# Design review of a nanobody against peptidyl-tRNA hydrolase

Target, peptidyl-tRNA hydrolase: MNTKQVIVMRTDTDPPMRKGKMIAQGAHASIAFLARQAGKGRLDLTPAQAHWMKSSFAKICLRVDSESDLMALYGQAKAAGLEVHLITDSGKTEFKEPTRTCLAIGPDEVAKIDAITGHLKLL

Starting nanobody (the binder, numbered sequentially along its chain): QLQLVESGGGLVQAGGSLRLSCTASGSDEGEGWFRQGPGKEREFVAYIFLSDWSTYYADSVKGRFTISRDNAKNTLYLQMNSLKSEDTAVYYCAADMRDDGEYQFVWGKGTRVTVSS

Predicted structure:
Amino acid sequence: MNTKQVIVMRTDTDPPMRKGKMIAQGAHASIAFLARQAGKGRLDLTPAQAHWMKSSFAKICLRVDSESDLMALYGQAKAAGLEVHLITDSGKTEFKEPTRTCLAIGPDEVAKIDAITGHLKLL
Amino acid sequence: QLQLVESGGGLVQAGGSLRLSCTASGSDEGEGWFRQGPGKEREFVAYIFLSDWSTYYADSVKGRFTISRDNAKNTLYLQMNSLKSEDTAVYYCAADMRDDGEYQFVWGKGTRVTVSS
Repeated sequence: MNTKQVIVMRTDTDPPMRKGKMIAQGAHASIAFLARQAGKGRLDLTPAQAHWMKSSFAKICLRVDSESDLMALYGQAKAAGLEVHLITDSGKTEFKEPTRTCLAIGPDEVAKIDAITGHLKLL
Repeated sequence: QLQLVESGGGLVQAGGSLRLSCTASGSDEGEGWFRQGPGKEREFVAYIFLSDWSTYYADSVKGRFTISRDNAKNTLYLQMNSLKSEDTAVYYCAADMRDDGEYQFVWGKGTRVTVSS
């Protein structure tokens, strides 16, 4: 079993995200599958998630150039039954309004994630 | 146990219009329309966020399809205009619903749309 998590970042926002902003947004996306369980007092992980946590811990950062492309990936991941978390920045600091900035897919098996994201360019 | 029920499918000529509806309640983050054509995997069509009503569309349907919601009736709509033969598919509504503290993406049973030339 080979596992990874993919973070897909928008590079077209106005204003453009600085490096620190991208890192913070990506970090939010990456941890979301764990954060949603915070109230349980324990983690219930799938076999693929557990494998990822114990092995490569790989995170692959990819880019898209539009909100529409980001949302299409969100919908495709949902249709495939994959863990996916979309991040919306509140828009209170750098952006004029709430802005969808990135998403994370997985952690899951590489083949399942590549079926959706394998055509995307690295960030 | 809530179910999503689609309606409004049918046979329509190319260039025509249909409006699909789906009764959905208990949705938390958003609702969407998806479709599965013959021999294809299920694909994204449109999505609406319940927090701010923002809408998103697959490139293949932009400008032709409109997603909307009537909150008083808990009904999700997909207005499909300028239909093409490639729009032939079973259409599913879907909702992000909270169940026992976890998000669950719940699917309807589907409604068939056939676009003839």

All structures, and all judgments of whether a change strengthened, weakened or maintained binding, were computed rather than measured.

## 1. M97Y

The first step replaced M97, a residue in the binder's CDR3 loop that had no consistent contact with the target. Predicted affinity was higher, and the variant became the incumbent, the design on which further replacements were made. Y97 found no lasting partner either, although binder F34 gained contact with target K78. Any benefit from the tyrosine was probably indirect.

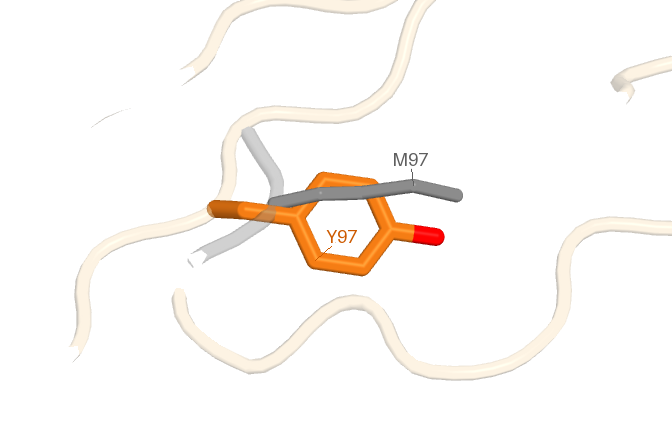
M97Y is shown with the old binder laid onto the new pose, the old side chain gray and the new one orange; target residues, blue in close-ups, are too distant to appear here. Only one of the repeated predictions is pictured each time, with dashes for its possible hydrogen bonds; a bond that most other predictions lack is treated as absent in the text.

## 2. L50V+W53G

Neither L50 nor W53, in the binder's CDR2 region, engaged the target consistently. The pair was favored by the calculation and carried forward. The smaller V50 and G53 also lacked steady partners, so the contacts did not explain the gain, and neither replacement could be credited alone.

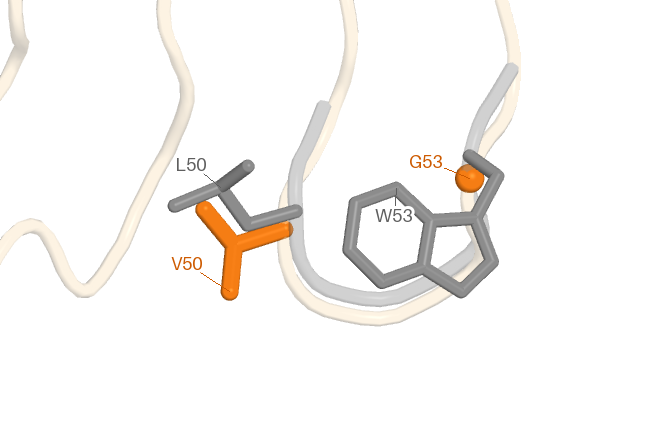
L50V+W53G is shown with no target residue near enough to be drawn.

## 3. Y47F+D52G+S54Y

In the incumbent, binder Y47 lay against target Y74, while binder D52 formed a salt bridge with target R100, which binder S54 only grazed. Predicted binding was far weaker, and the incumbent stayed. The variant could not be placed reliably on the target. Removing the acidic partner of the arginine was one plausible cost, but it could not be separated from the lost hydroxyl at 47 or the added bulk at 54.

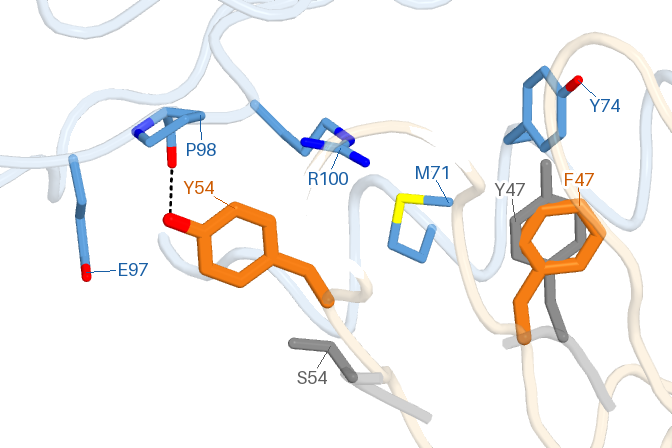
Y47F and S54Y are shown with target M71, Y74, E97, P98 and R100.

## 4. F49Q+S51W+G101Y

Binder F49 nestled against target M71, L86 and R100, whereas binder S51 and G101 only brushed target R100 and R36, respectively. The calculation strongly disfavored the combination, and it was dropped.

Q49 hydrogen-bonded to target R100 but gave up the phenyl ring's nonpolar contacts. W51 reached target T88, P98 and R100, and Y101 remained marginal. The salt bridge to target R100 passed from binder D52 to binder E29; binder D96 settled against target Y74, and binder F34 lost target K78. The new contacts may have been poor compensation for a disturbed hydrophobic patch.

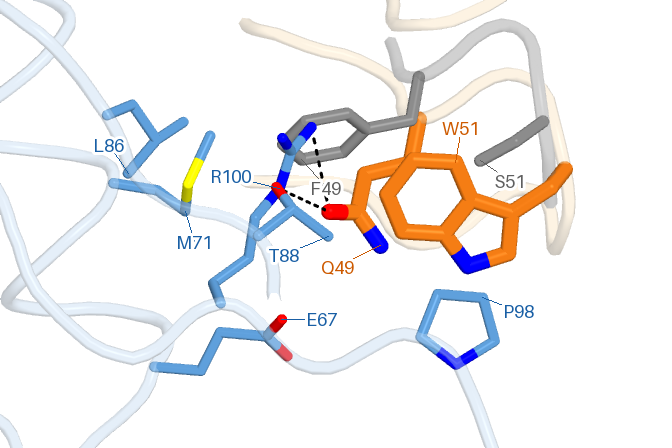
F49Q and S51W are shown with target E67, M71, L86, T88, P98 and R100.

## 5. F49Y

This step added only a hydroxyl to binder F49, the ring resting against target M71, L86 and R100. Predicted affinity was lower, so phenylalanine was retained. Y49 kept the same neighbors and gained no hydrogen bond to the target. A likely explanation was the cost of drawing a polar group out of water into a largely nonpolar site without giving it a partner.

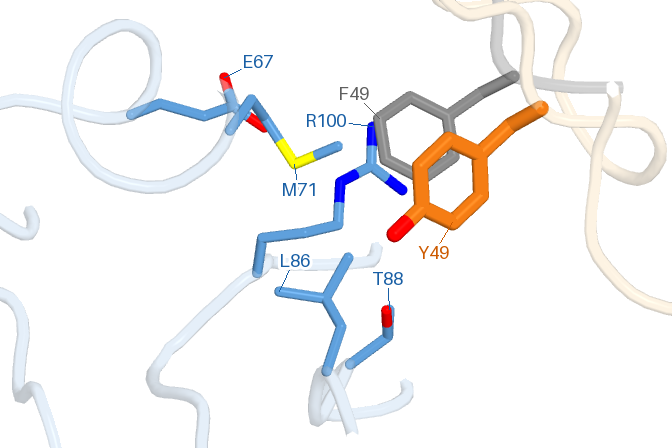
F49Y is shown among target E67, M71, L86, T88 and R100.

## 6. Y56R+G101S

Binder Y56 hydrogen-bonded to target E67 and lay across target E67 and M71, while binder G101 skimmed target R36. The replacements were predicted to diminish binding greatly and were not kept. No dependable model of the complex emerged. Arginine can pair with glutamate in principle, but it may have been a poor substitute for a flat ring against the target helix. G101S could also have contributed.

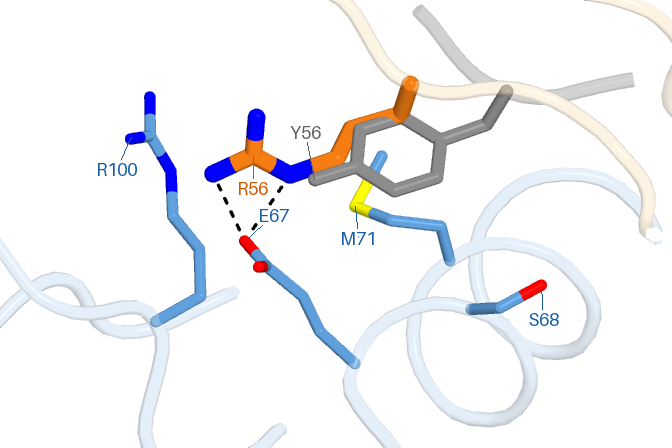
Y56R is shown with target E67, S68, M71 and R100.

## 7. D99E+F105D

Binder D99 had no regular partner on the target, and binder F105 leaned against target K78. Predicted binding was weaker, leaving the incumbent in place.

E99 remained unengaged, while D105 formed a salt bridge with target K78. Elsewhere, binder R42 gained a hydrogen bond to the backbone of target A79, and binder Y103 met target H85. These additions apparently did not offset the cost of the pair, which may have come from losing the aromatic ring.

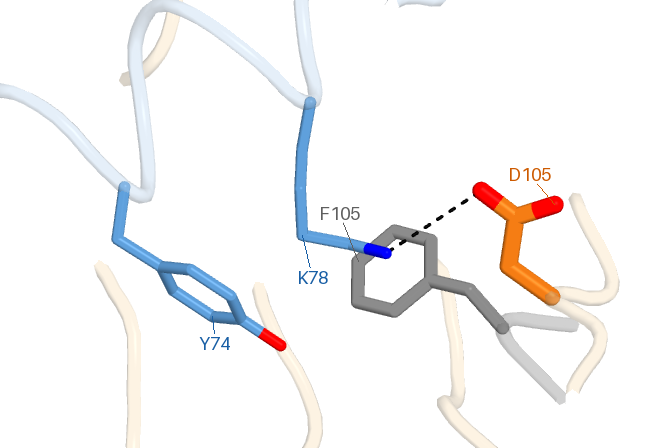
F105D is shown beside target Y74 and K78.

## 8. Y47K+G101D+Y103R

Binder Y47 rested against target Y74, and binder G101 and Y103 made only glancing contact with target R36. This set was heavily disfavored by the calculation and set aside. Its position on the target was too uncertain for contacts to be assigned. Two aromatic side chains had become positive charges near a surface bearing target R36 and K78, so both lost packing and repulsion were possible causes, as was the loss of the glycine.

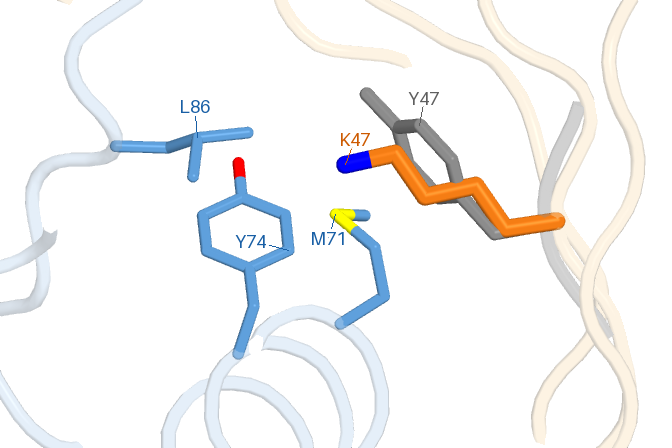
Y47K is shown with target M71, Y74 and L86, with the variant laid onto the earlier design's pose.

## 9. Y47V+F49Q

Two neighboring binder rings were replaced: Y47, which contacted target Y74, and F49, which contacted target M71, L86 and R100. Predicted affinity was much lower, and the incumbent was unchanged. The calculation found no convincing bound arrangement. A short valine and a polar glutamine probably could not cover the surface that the rings had shared, although their separate effects were unresolved.

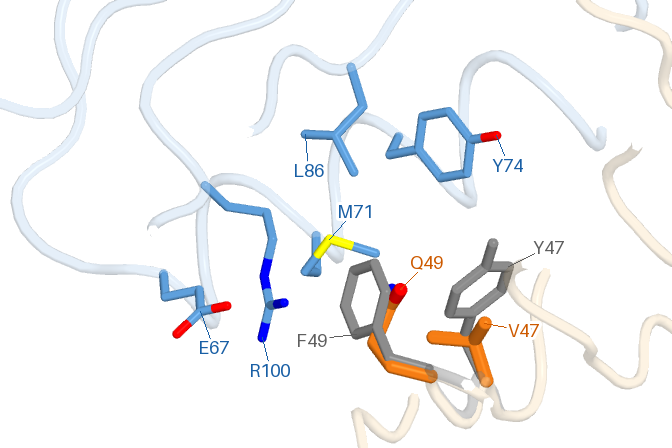
Y47V+F49Q is superimposed on the earlier design's pose, with target E67, M71, Y74, L86 and R100.

## 10. F49D+D52Q

Both binder residues engaged target R100, D52 through a salt bridge and F49 through packing that extended to target M71 and L86. The pair was predicted to diminish binding and was discarded. D49 took over the salt bridge, while Q52 had no steady contact. In effect, the charge pair moved and the hydrophobic contacts disappeared, suggesting that the site was better served by having both.

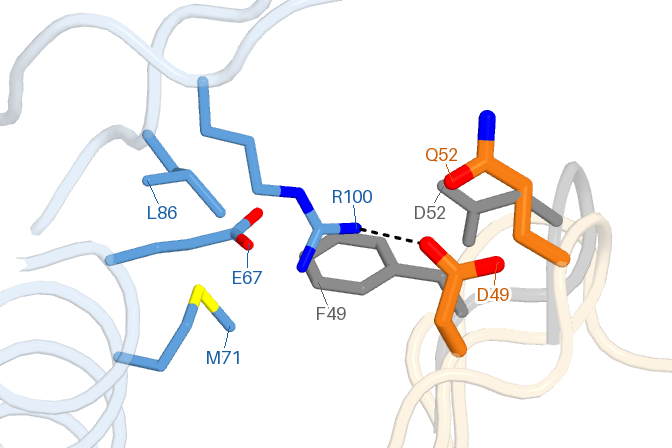
F49D+D52Q is shown with target E67, M71, L86 and R100.

## 11. Y56H+G101W+F105Q

Binder Y56 hydrogen-bonded to target E67 and lay against it and target M71. Binder G101 grazed target R36, and binder F105 flanked target K78. The variant's predicted binding was far weaker, and it was not carried forward. No reliable complex was obtained. Smaller, more polar residues at 56 and 105 may have eroded separate contact patches, while tryptophan at 101 may have crowded the loop.

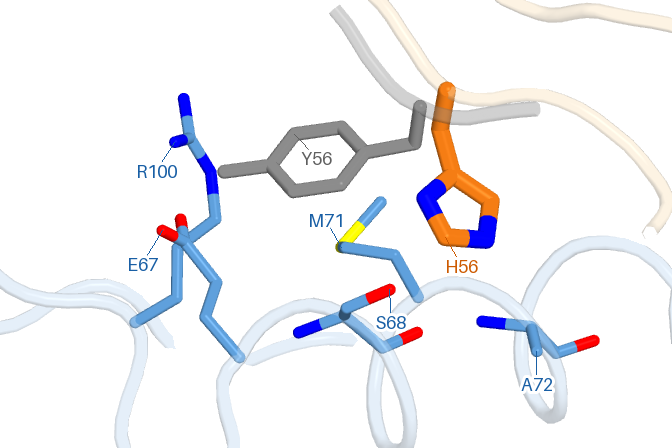
Y56H is shown with target E67, S68, M71, A72 and R100.

## 12. Y103S

Binder Y103, in CDR3, had only a marginal contact with target R36. With serine there, predicted affinity was much lower, and the tyrosine stayed. S103 merely brushed target Y74, so the direct contacts did not account for so large a loss. The ring may have supported the shape of the loop, a role that a sparse set of target contacts would conceal.

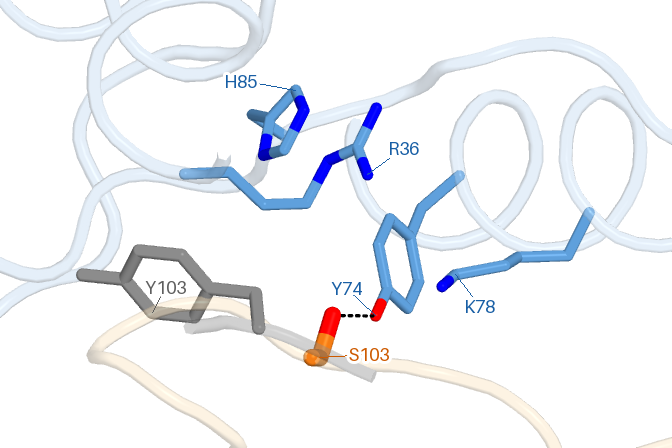
Y103S is shown with target R36, Y74, K78 and H85.

## 13. S54Y+Y56W

Binder S54 lay at the fringe of target R100, and binder Y56 combined a hydrogen bond to target E67 with packing against target E67 and M71. The calculation disfavored the pair, and the incumbent held.

Y54 supplied the hydrogen bond to target E67 and leaned on target R100, while W56 contacted target S68 and M71. Binder F49 traded target R100 for target Y74, which lost its contact with binder Y47 and its hydrogen bond to binder D96. The larger side chains seemed to gain local contacts by shifting the rest of the interface.

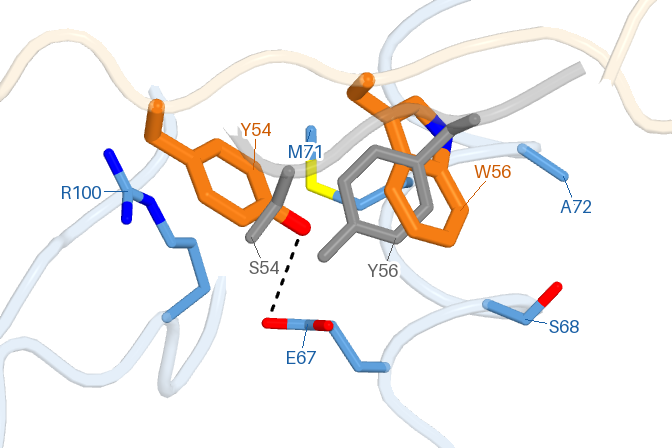
S54Y+Y56W is shown with target E67, S68, M71, A72 and R100.

## 14. F105D

This step isolated one replacement from step 7, removing the binder ring that lay against target K78. Predicted binding was weaker, and F105 was kept. D105 again formed a salt bridge with the lysine. Lysine has a long hydrocarbon stem as well as a charged tip, and covering that stem was probably worth more here than a charge pair competing with water.

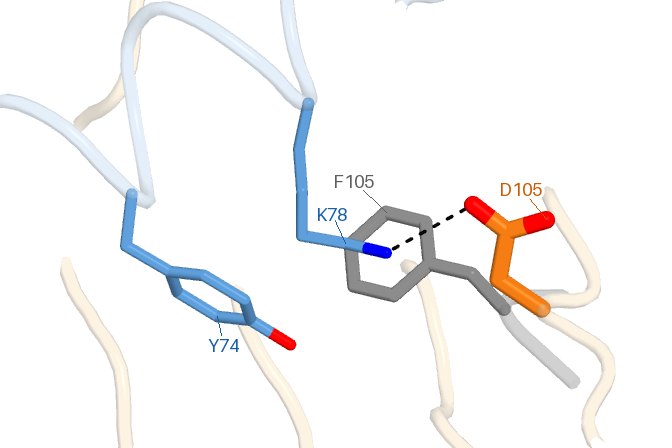
F105D is shown with target Y74 and K78.

## 15. G101T+F105L

Binder G101 only skimmed target R36, while binder F105 sat against target K78. The replacements were predicted to diminish binding sharply and were rejected. The variant had no trustworthy placement on the target. Leucine may have fitted less well than a flat ring, or threonine may have restricted a backbone that needed glycine's flexibility. Every variant that replaced G101 fared very poorly, but none changed it alone.

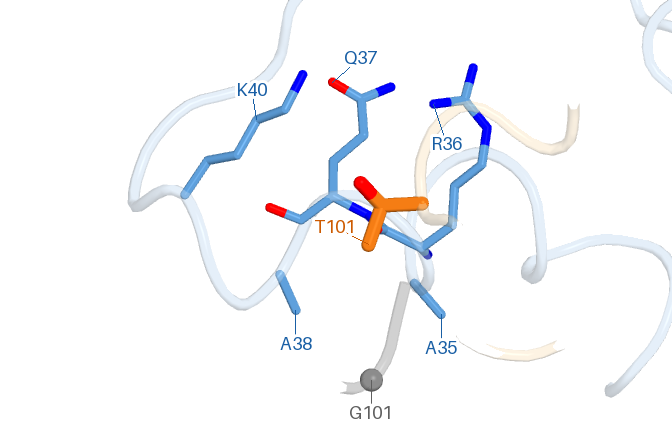
G101T is overlaid on the earlier design's pose, with target A35, R36, Q37, A38 and K40.

## 16. F49I+E102Q

Binder F49 contacted target M71, L86 and R100, and binder E102 lay alongside target K40. Predicted affinity was higher, and this variant became the incumbent. I49 retained only target R100, while Q102 stayed beside target K40, so the contacts offered no clear reason for the gain. Unlike the other replacements at 49, isoleucine was wholly nonpolar, which may have made it tolerable.

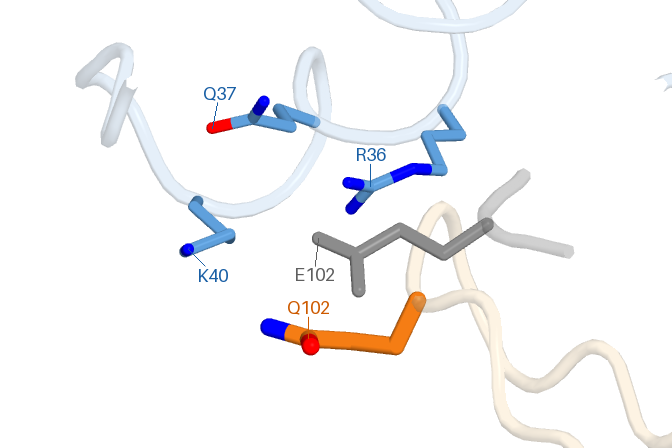
E102Q is shown with target R36, Q37 and K40.

## 17. D28T+I49F+Q102E

This step changed binder D28, a CDR1 residue without steady target contact, and reverted binder I49 and Q102, which touched target R100 and K40, respectively. The combination was predicted to boost binding and was adopted.

F49 again spanned target M71, L86 and R100, E102 grazed target R36, and T28 remained unengaged. Binder D96 lost its salt bridge with target K78. The new incumbent differed from the step 2 design only by D28T, so that replacement accounted for the advantage over that design, presumably indirectly. The effects of the two reversions were not isolated.

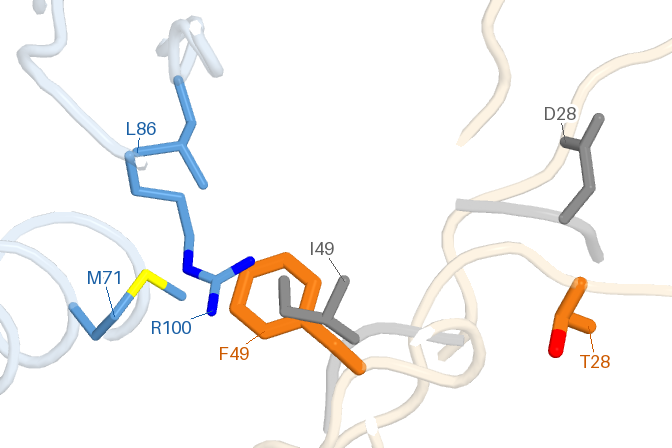
D28T and I49F are shown with target M71, L86 and R100.

## 18. D96I+F105E

Binder D96 hydrogen-bonded to target Y74, and binder F105 rested on target K78. Predicted affinity was far lower, and neither replacement was retained.

I96 lost the hydrogen bond and scarcely reached target K78, with which E105 formed a salt bridge. Binder E102 and Y103 gained packing against target K40 and R36, respectively, while binder F44 lost target A72 and binder Y56 lost target S68. An acid at 105 again appeared to be a poor exchange for the ring, and the missing hydrogen bond may have added to the cost.

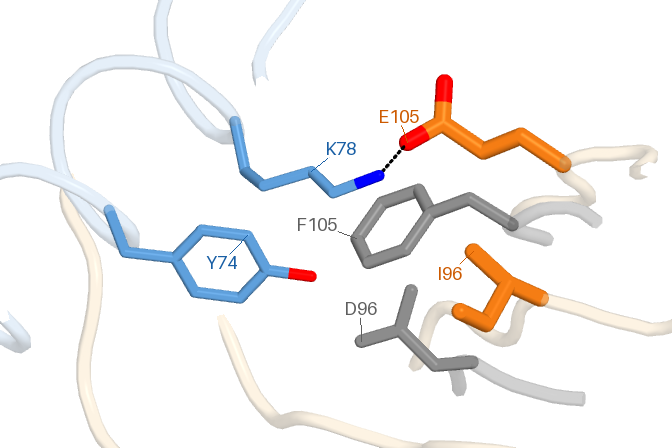
D96I+F105E is shown with target Y74 and K78.

## The resulting design

The best design was the incumbent from step 17, which carried D28T+L50V+W53G+M97Y: QLQLVESGGGLVQAGGSLRLSCTASGSTEGEGWFRQGPGKEREFVAYIFVSDGSTYYADSVKGRFTISRDNAKNTLYLQMNSLKSEDTAVYYCAADYRDDGEYQFVWGKGTRVTVSS

Its predicted binding was far stronger than that of the starting nanobody, and its interface was modelled with confidence. None of the retained replacements contacted the target steadily, so they may have acted through the conformation of the loops.

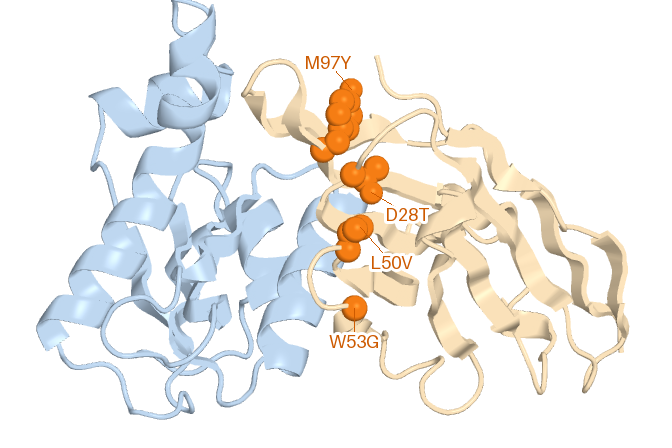
The whole final complex is shown with the target pale blue, the binder pale orange and the side chains that differ from the start as orange spheres.

## What the predictions favored

The predictions favored a broad aromatic face laid along the target's helical surface. Binder F34 covered target G75, K78 and A79; binder F44 met target A72 and G75; and binder Y47 lay against target M71 and Y74. Binder F105 and W107 both rested on target K78. Binder position 49 was best served by a nonpolar side chain, with phenylalanine reaching target M71, L86 and R100, and isoleucine acceptable alongside E102Q.

Polar contacts complemented this face. An acid at binder 52 paired with target R100. Binder Y56 hydrogen-bonded to target E67 and R100 while lying against target E67, S68 and M71, and binder D96 and Y103 hydrogen-bonded to target Y74.

On the binder, the clearest changes to avoid were adding a hydroxyl to F49, shrinking Y103 to serine and trading F105 for an acid, even though that made a salt bridge. Replacing Y47, D52, Y56, D96 or G101, or enlarging S51 or S54, was also disfavored, though only tested in combinations. Overall, the predictions favored preserving the aromatic face and its polar partners while varying loop positions outside the direct contacts.